# Editing a nanobody against FeoA

The target is FeoA from Methanobacteriaceae.

Target sequence: MTTVNDLKPGETGIVKRHKVKGSLGKHLKEMGLVNGTPIKLERVAPLGYPVEIRIQGFSLALRKEEAESIELE

Starting nanobody, numbered sequentially along the chain: EVQLVESGGGLVQPGGSLTLSCAASGSISSIYTMAWYRQAPGKKRELVAGIDDDGDTKYMDSVKGRFTISRDNAKNSVYLQMNSLRAEDTAVYYCAADIFETEYEAREYWGQGTLVTVSS

Backbone model:
């Protein structure tokens, strides 16, 4: 299973599905994060997390468990 | 309106010690990673040490055993204890942090830097 954790900075993946819980999961759904949406990894913090992603013109920070919950094609 | 403010820089003799402090203020939900970077004139900025919200740490090789990073989450602060200082440690030291202003919106913030000079 490939997730956001498998991207390198500058790489883009295509969302297959996500199981992000809580308010971030709701926010991602409201932003239109669906199968087929491109997601770009912009930056990785010095200890590996959080990671900064770009999706549909927005930037978000993902904690480890959140990045693990976004499956890529 | 998040701000990071460094303090504790100064002039010190080789072999001496300094403690750098950095406090975050403003609209903060949580702070994930805090780190110290340094930049000497004409050189690239480099990571000196980092600490995450679980207390795991990372150090550049040349400072291992001499520098210790710690954090006080109640004060939104990070510290760098610098021992056995050498001339090559001379640099402007910057505090940086990944700060969540809301549950899912975070940005990297930087302080203005504090100068450390190690000189005979």
């Amino acid at each position: 299973m490939t997730t956001v954790n498998d991207l390198k900075p500058g790489e883009t993946g295509i969302v297959k599905r996500h199981k992000v819980k809580g308010s971030l999961g709701k926010h991602l759904k409201e932003m239109g994060l669906v199968n087929g949406t491109p997601i770009k990894l912009e930056r990785v913090a010095p200890l590996g997390y959080p990671v900064e992603i770009r999706i549909q013109g927005f930037s978000l920070a993902l904690r480890k468990e959140e990045a693990e919950s976004i499956e890529l094609e | 309106e998040v701000q990071l403010v460094e303090s504790g820089g100064g002039l010190v003799q080789p072999g001496g010690s300094l403690t750098l402090s950095c406090a975050a203020s403003g609209s903060i939900s949580s702070i994930y990673t805090m780190a110290w970077y340094r930049q000497a004139p004409g050189k690239k900025r480099e990571l000196v040490a980092g600490i995450d919200d679980d207390g795991d740490t990372k150090y550049m090789d040349s400072v291992k055993g001499r520098f210790t990073i710690s954090r006080d989450n109640a004060k939104n602060s990070v510290y760098l204890q610098m021992n056995s200082l050498r001339a090559e440690d001379t640099a402007v030291y910057y505090c940086a942090a990944d700060i969540f202003e809301t549950e899912y919106e975070a940005r990297e913030y930087w302080g203005q830097g504090t100068l450390v000079t190690v000189s005979s």

All structures and outcomes here are computed predictions, and none has been checked by experiment.

## D56F/A106I

Problem: The binder's D56 in CDR2 only grazes target L47, and its A106 in CDR3 only grazes target A61. What do larger hydrophobic residues do here?

Solution: Predicted affinity falls, and the starting design remains the running best. The candidate cannot be placed reliably on FeoA, so contacts do not reveal which edit is responsible.

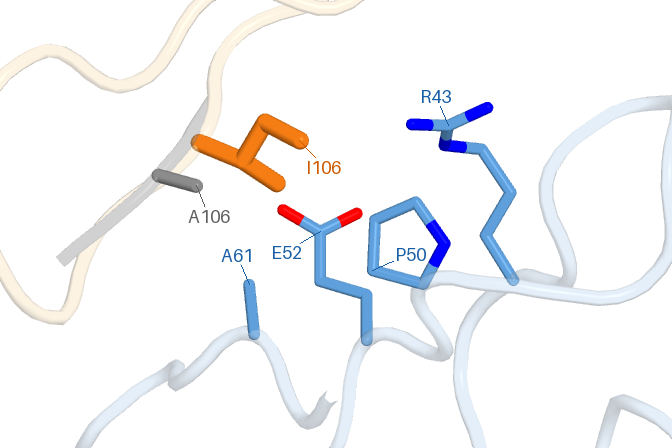
A106I is shown near target R43, P50, E52 and A61, with the old side chain gray, the new one orange and target residues blue. In every panel, a dashed line is a polar contact in that particular model; the description keeps to bonds found in a majority of the models.

## Y32I/G50F/F100E

Problem: Binder Y32 rests on target Y49, P50 and R63, binder G50 brushes target L47, and binder F100 lies against target P50, A61 and R63. How does replacing all three fare?

Solution: The candidate comes out behind in the prediction and is dropped. It has no dependable binding mode. Removing two rings from around target P50 and R63 is a plausible cause, though bulk at binder position 50 could also matter.

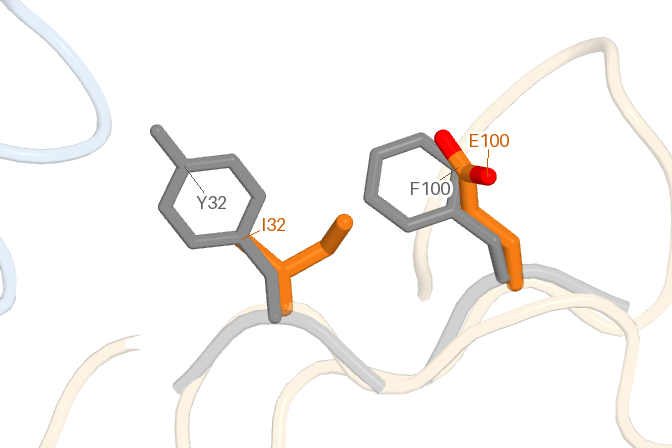
Y32I and F100E are shown with the old binder laid onto the new pose and no target residue drawn.

## Y104F/E108D

Problem: In CDR3, Y104 touches target S23, L24 and H27, while binder E108 forms a salt bridge with target R43. What follows from removing the hydroxyl and shortening the acid?

Solution: The pair is predicted to be tolerated, with no clear gain, and is not kept. F104 adds target L60 and a backbone hydrogen bond with target A61, and D108 retains the bridge. Elsewhere contacts are traded, including the loss of binder T33's bond to target Y49, so gains and losses may cancel.

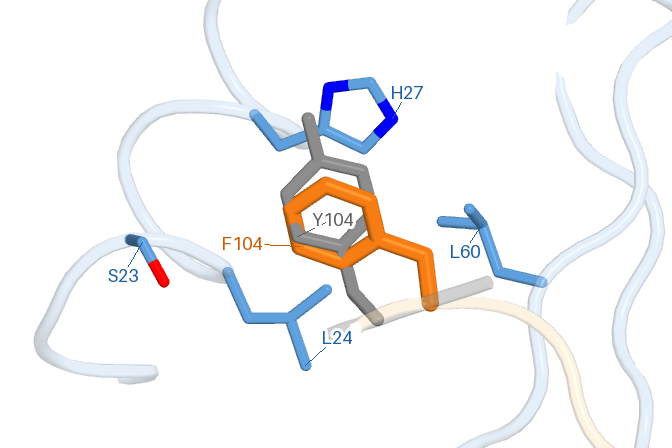
Y104F is shown with target S23, L24, H27 and L60.

## T33V

Problem: T33 in CDR1 touches target P46 and hydrogen-bonds to the backbone of target Y49. What happens when a methyl replaces its hydroxyl?

Solution: Predicted affinity rises, and T33V enters the running best. V33 lies against target L47 and Y49, binder Y37 reaches target P46, and binder D52 moves from target L47 to a hydrogen bond with target Y49. Binder E108 loses its salt bridge. A nonpolar side chain seems to suit this greasy loop well enough to outweigh the lost polar contacts.

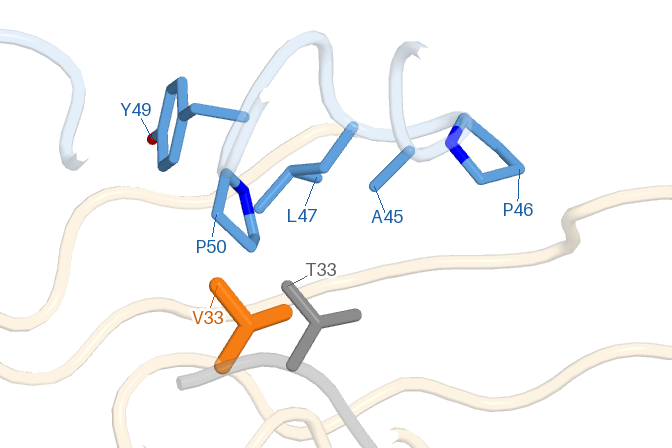
T33V is shown with target A45, P46, L47, Y49 and P50.

## S30T

Problem: S30 in CDR1 makes only glancing contact with target R63. Does an extra methyl matter?

Solution: Predicted affinity is essentially unchanged, so S30 stays. T30 remains just as peripheral, which suggests that the methyl finds nothing to cover.

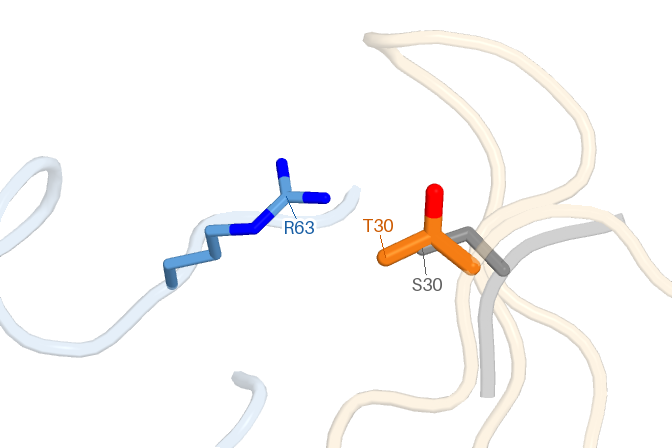
S30T is shown with target R63.

## G50A/I51P

Problem: G50 and I51 in CDR2 both sit at the fringe of target L47. What is the effect of alanine and proline there?

Solution: The predicted effect is strongly negative, and both edits are discarded. No reliable complex emerges. Proline removes a backbone hydrogen-bond donor and alanine needs more room than glycine, so either might distort the base of CDR2.

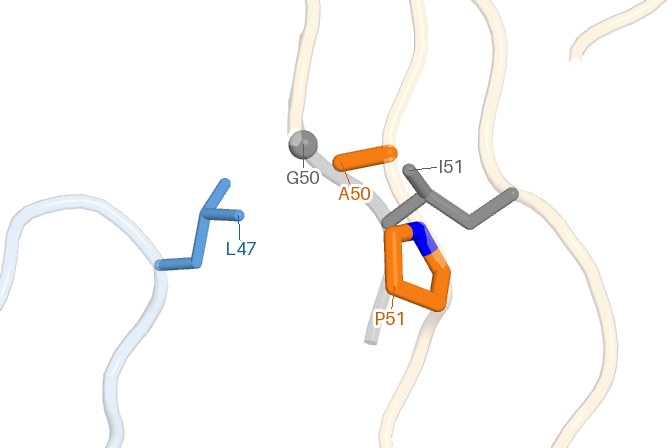
G50A and I51P are shown with target L47.

## D54K/A106V

Problem: D54 in CDR2 lies near target E65, another acid, and binder A106 scarcely reaches target A61. How do lysine and valine compare?

Solution: This candidate comes out ahead in the prediction and becomes the running best. K54 forms a salt bridge with target E65, and V106 settles against target P50 and A61. Turning repulsion into attraction and filling a small gap both plausibly help, but their shares cannot be separated.

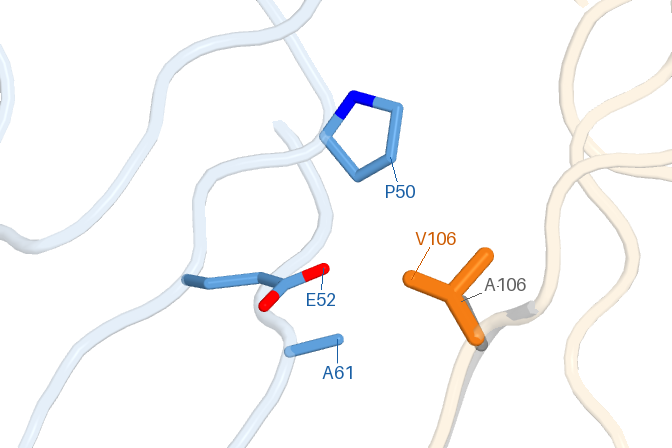
A106V is shown with target P50, E52 and A61.

## D98E

Problem: In the running best, D98 in CDR3 contacts target P50. What does a longer acid change?

Solution: The predicted effect is neutral, and D98 is retained. E98 makes a salt bridge with target R43 and touches target A45 and P50. These extra contacts bring no evident benefit, perhaps because ordering and desolvating a flexible charged chain costs as much as it returns.

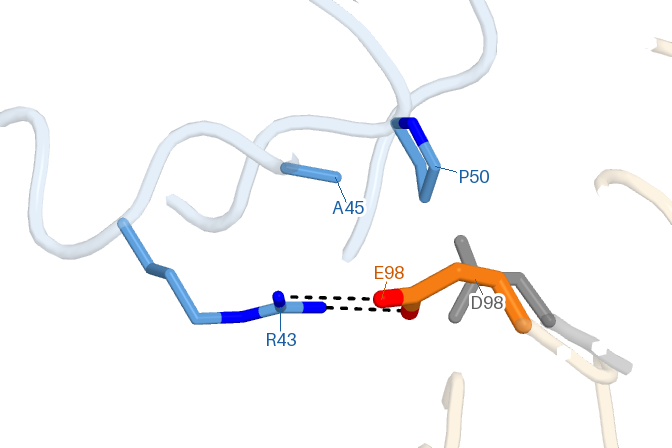
D98E is shown with target R43, A45 and P50.

## F100Q/E108Y

Problem: Binder F100 covers target P50, A61 and R63, whereas binder E108 now has no lasting partner. What if one position loses a ring and the other gains one?

Solution: Predicted affinity falls sharply, and the running best stands. The candidate has no trustworthy placement. Losing the phenylalanine's broad nonpolar face is the likelier cause, although E108Y cannot be excluded.

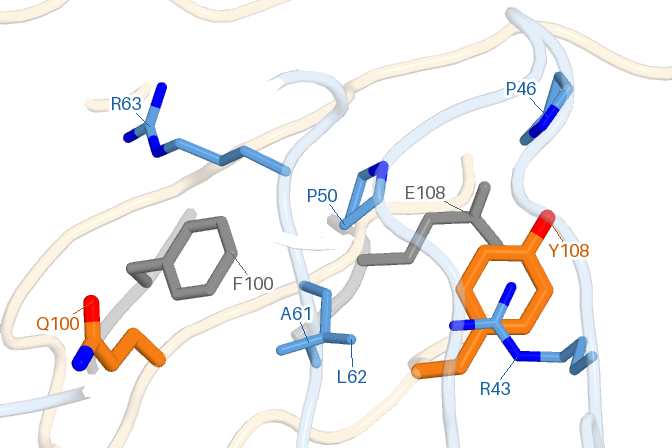
F100Q and E108Y are shown with target R43, P46, P50, A61, L62 and R63.

## Y104V

Problem: Binder Y104 now touches target L24, H27 and L60, hydrogen-bonds to that histidine, and pairs its backbone with target A61. How does the smaller valine fare?

Solution: The edit is predicted to be tolerated, but offers no gain and is not adopted. V104 keeps target L60 and the backbone bond while giving up the helix contacts, and binder E103 loses its bond to target S23. The backbone pairing may therefore matter more than the tyrosine side chain.

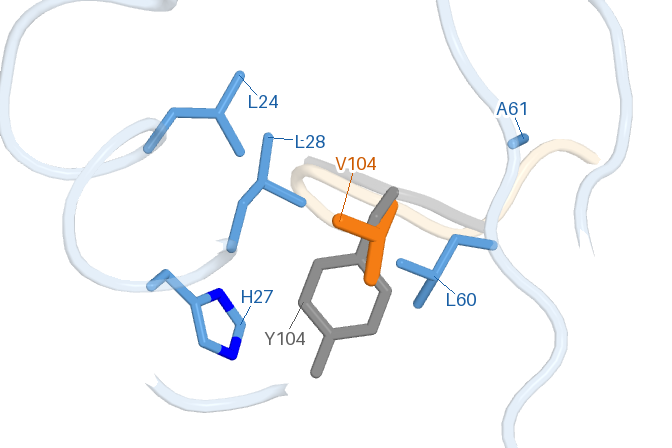
Y104V is shown with target L24, H27, L28, L60 and A61.

## V33T/E103D

Problem: Binder V33 sits against target L47 and Y49. E103 in CDR3 touches target L24 and hydrogen-bonds to target S23, with a backbone bond to target R63. What do threonine and a shorter acid do?

Solution: Predicted affinity is lower, so the pair is set aside. T33 loses target Y49, and D103 loses target L24 while keeping both bonds. Since T33V alone is favorable in the prediction, its reversal probably explains at least part of the decline.

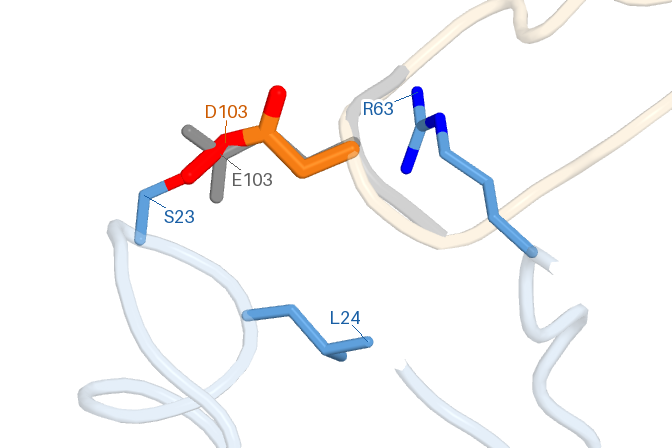
E103D is shown with target S23, L24 and R63.

## Y32N

Problem: Y32 in CDR1 lies among target Y49, P50 and R63, and now hydrogen-bonds to the backbone of target K64. What does asparagine do in its place?

Solution: The edit is predicted to be severely damaging, and Y32 stays. No convincing binding mode remains. Asparagine can form hydrogen bonds, but probably lacks the reach and flat surface that tyrosine supplies.

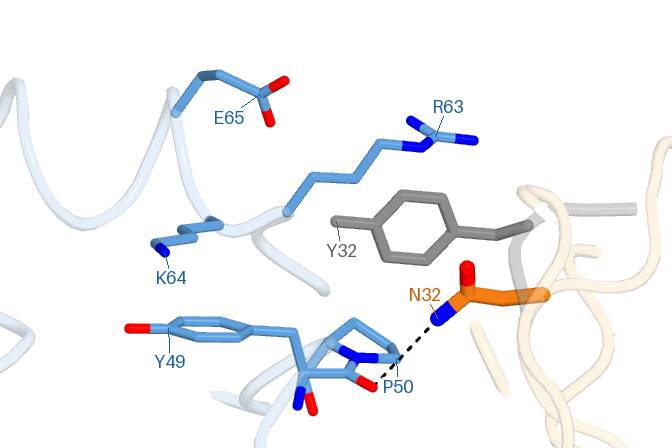
Y32N is shown with target Y49, P50, R63, K64 and E65.

## K54Y

Problem: Binder K54 pairs its charge with target E65. How does a neutral aromatic residue compare?

Solution: The candidate comes out far behind in the prediction, so K54 remains. Its position on FeoA is uncertain. Tyrosine cannot make the salt bridge, but earlier designs dock even with aspartate here, so the ring's bulk may add to the harm.

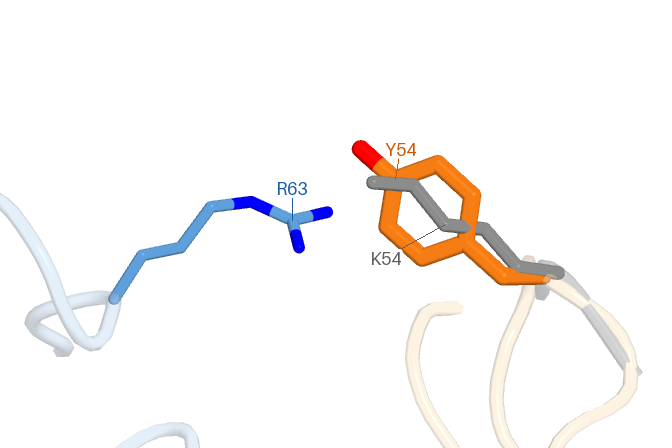
K54Y is shown near target R63, with the old binder laid onto the new pose.

## D56F/F100W/E103V

Problem: Binder D56 skims target Y49, binder F100 meets target P50, A61 and R63, and binder E103 engages target S23, L24 and R63. What comes of making both acids hydrophobic and enlarging the ring?

Solution: Predicted affinity is much lower, and no edit is kept. Without a reliable complex, the cause stays open. Tryptophan may overfill the phenylalanine's site, valine has no polar side chain to offer, and D56F has already appeared in a losing candidate.

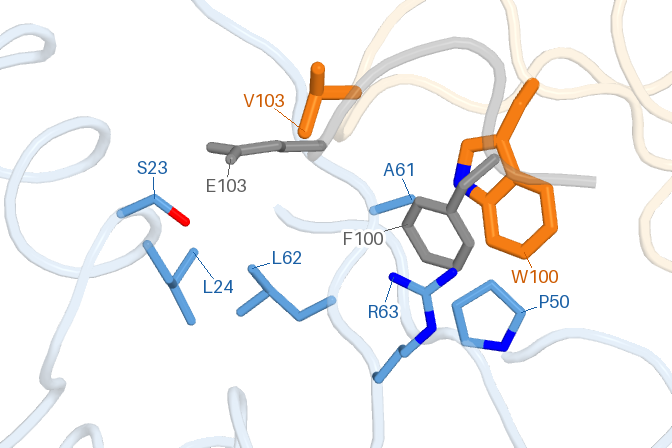
F100W and E103V are shown with target S23, L24, P50, A61, L62 and R63.

## Y32I

Problem: Binder Y32 contacts target Y49, P50, R63 and the K64 backbone. What happens with hydrophobic isoleucine as the only edit?

Solution: Predicted affinity falls steeply, and the edit is rejected. I32 touches only target P50, and neighboring binder V33 slips from target L47 and Y49 to target P46. Taken with Y32N, this suggests that neither greasiness nor polarity alone replaces tyrosine's shape and reach.

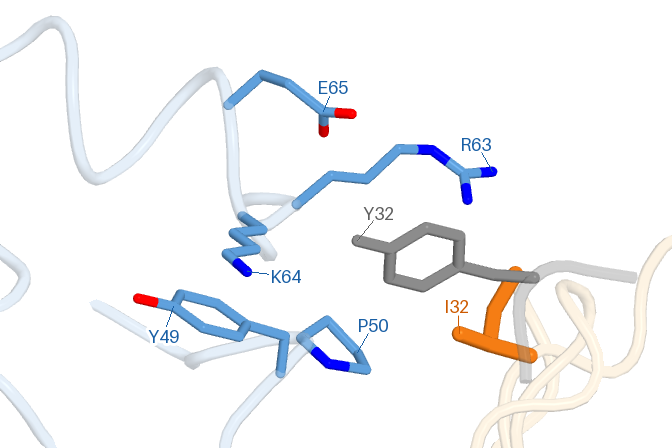
Y32I is shown with target Y49, P50, R63, K64 and E65.

## V33I/E103D/Y104F

Problem: Binder V33 touches target L47 and Y49, binder E103 meets target S23, L24 and R63, and binder Y104 meets target L24, H27, L60 and A61. How do three conservative edits add up?

Solution: Together they are predicted to be advantageous, giving a new running best. I33 keeps the same partners, and D103 trades a hydrogen bond with target S23 for one with target H27. F104 loses its own bond to that histidine but adds target L28, M31 and L62, keeping the backbone pairing. Deeper burial of the ring is a plausible explanation. However, Y104F and E103D each appear earlier in candidates that bring no gain, so the credit belongs to the combination.

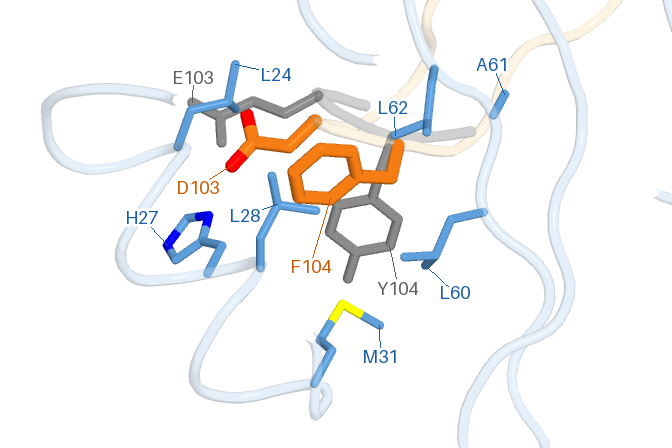
Y104F and E103D are shown with target L24, H27, L28, M31, L60, A61 and L62.

## Y32Q/D52M/K54N

Problem: Binder Y32 contacts target Y49, P50, R63 and K64, binder D52 hydrogen-bonds to target Y49, and binder K54 bridges to target E65. What do two amides and a methionine do?

Solution: The predicted effect is heavily negative, leaving the running best unchanged. The candidate finds no dependable placement. Single edits at binder positions 32 and 54 are already costly, so either could suffice, and the role of D52M is unknown.

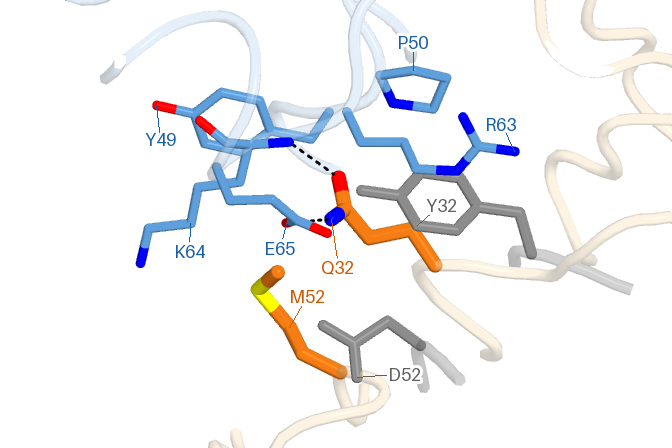
Y32Q and D52M are shown with target Y49, P50, R63, K64 and E65.

## Y32Q/D103V

Problem: Binder Y32 spans target Y49, P50, R63 and K64, while binder D103 touches target L24 and bonds to target H27 and R63. How do glutamine and valine fare?

Solution: Predicted affinity is far lower, and neither edit is carried forward. There is no reliable complex to inspect. Removing Y32 fits the other losses at that position, and valine's inability to hydrogen-bond through its side chain may compound it.

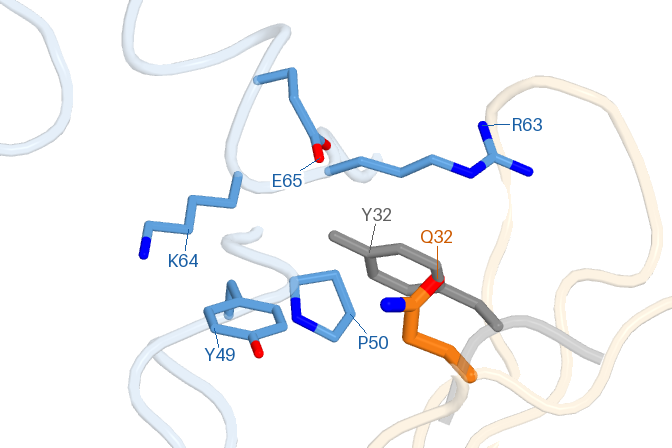
Y32Q is shown with target Y49, P50, R63, K64 and E65.

## T33I/D54K/E103D/Y104F/A106V

The overall best carries these edits relative to the start, accumulated through T33V, D54K/A106V and V33I/E103D/Y104F. Its predicted affinity is far higher than the starting design's, although confidence in the modelled interface is only moderate.

Final nanobody: EVQLVESGGGLVQPGGSLTLSCAASGSISSIYIMAWYRQAPGKKRELVAGIDDKGDTKYMDSVKGRFTISRDNAKNSVYLQMNSLRAEDTAVYYCAADIFETDFEVREYWGQGTLVTVSS

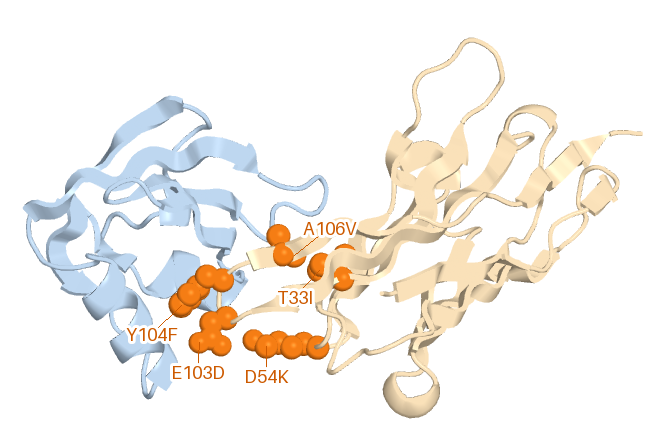
The final complex is shown with the target pale blue, the binder pale orange and the side chains that differ from the start as orange spheres.

The predictions favor a binder with two aromatic anchors, Y32 and F100, around target P50 and R63. The case for Y32 is firmer, because F100 is only ever changed alongside other positions. They also favor valine or isoleucine at binder position 33, against target L47 and Y49, and the combination of lysine at 54, facing target E65, with valine at 106, over target P50 and A61.

In CDR3, the favored arrangement has an acid at 103 bonding near the target helix, and phenylalanine at 104 in the hydrophobic patch of target L24, L28, M31, L60 and L62. Position 104 also tolerates tyrosine or valine, each able to pair its backbone with target A61.

The predictions argue against replacing binder Y32, putting tyrosine at 54 or returning to threonine at 33. Combined edits also suggest caution over changing binder F100, G50 or I51, and over phenylalanine at 56 or valine at 103. Extra contacts are not enough in themselves, as the salt bridge from binder E98 to target R43 leaves predicted affinity about where it was.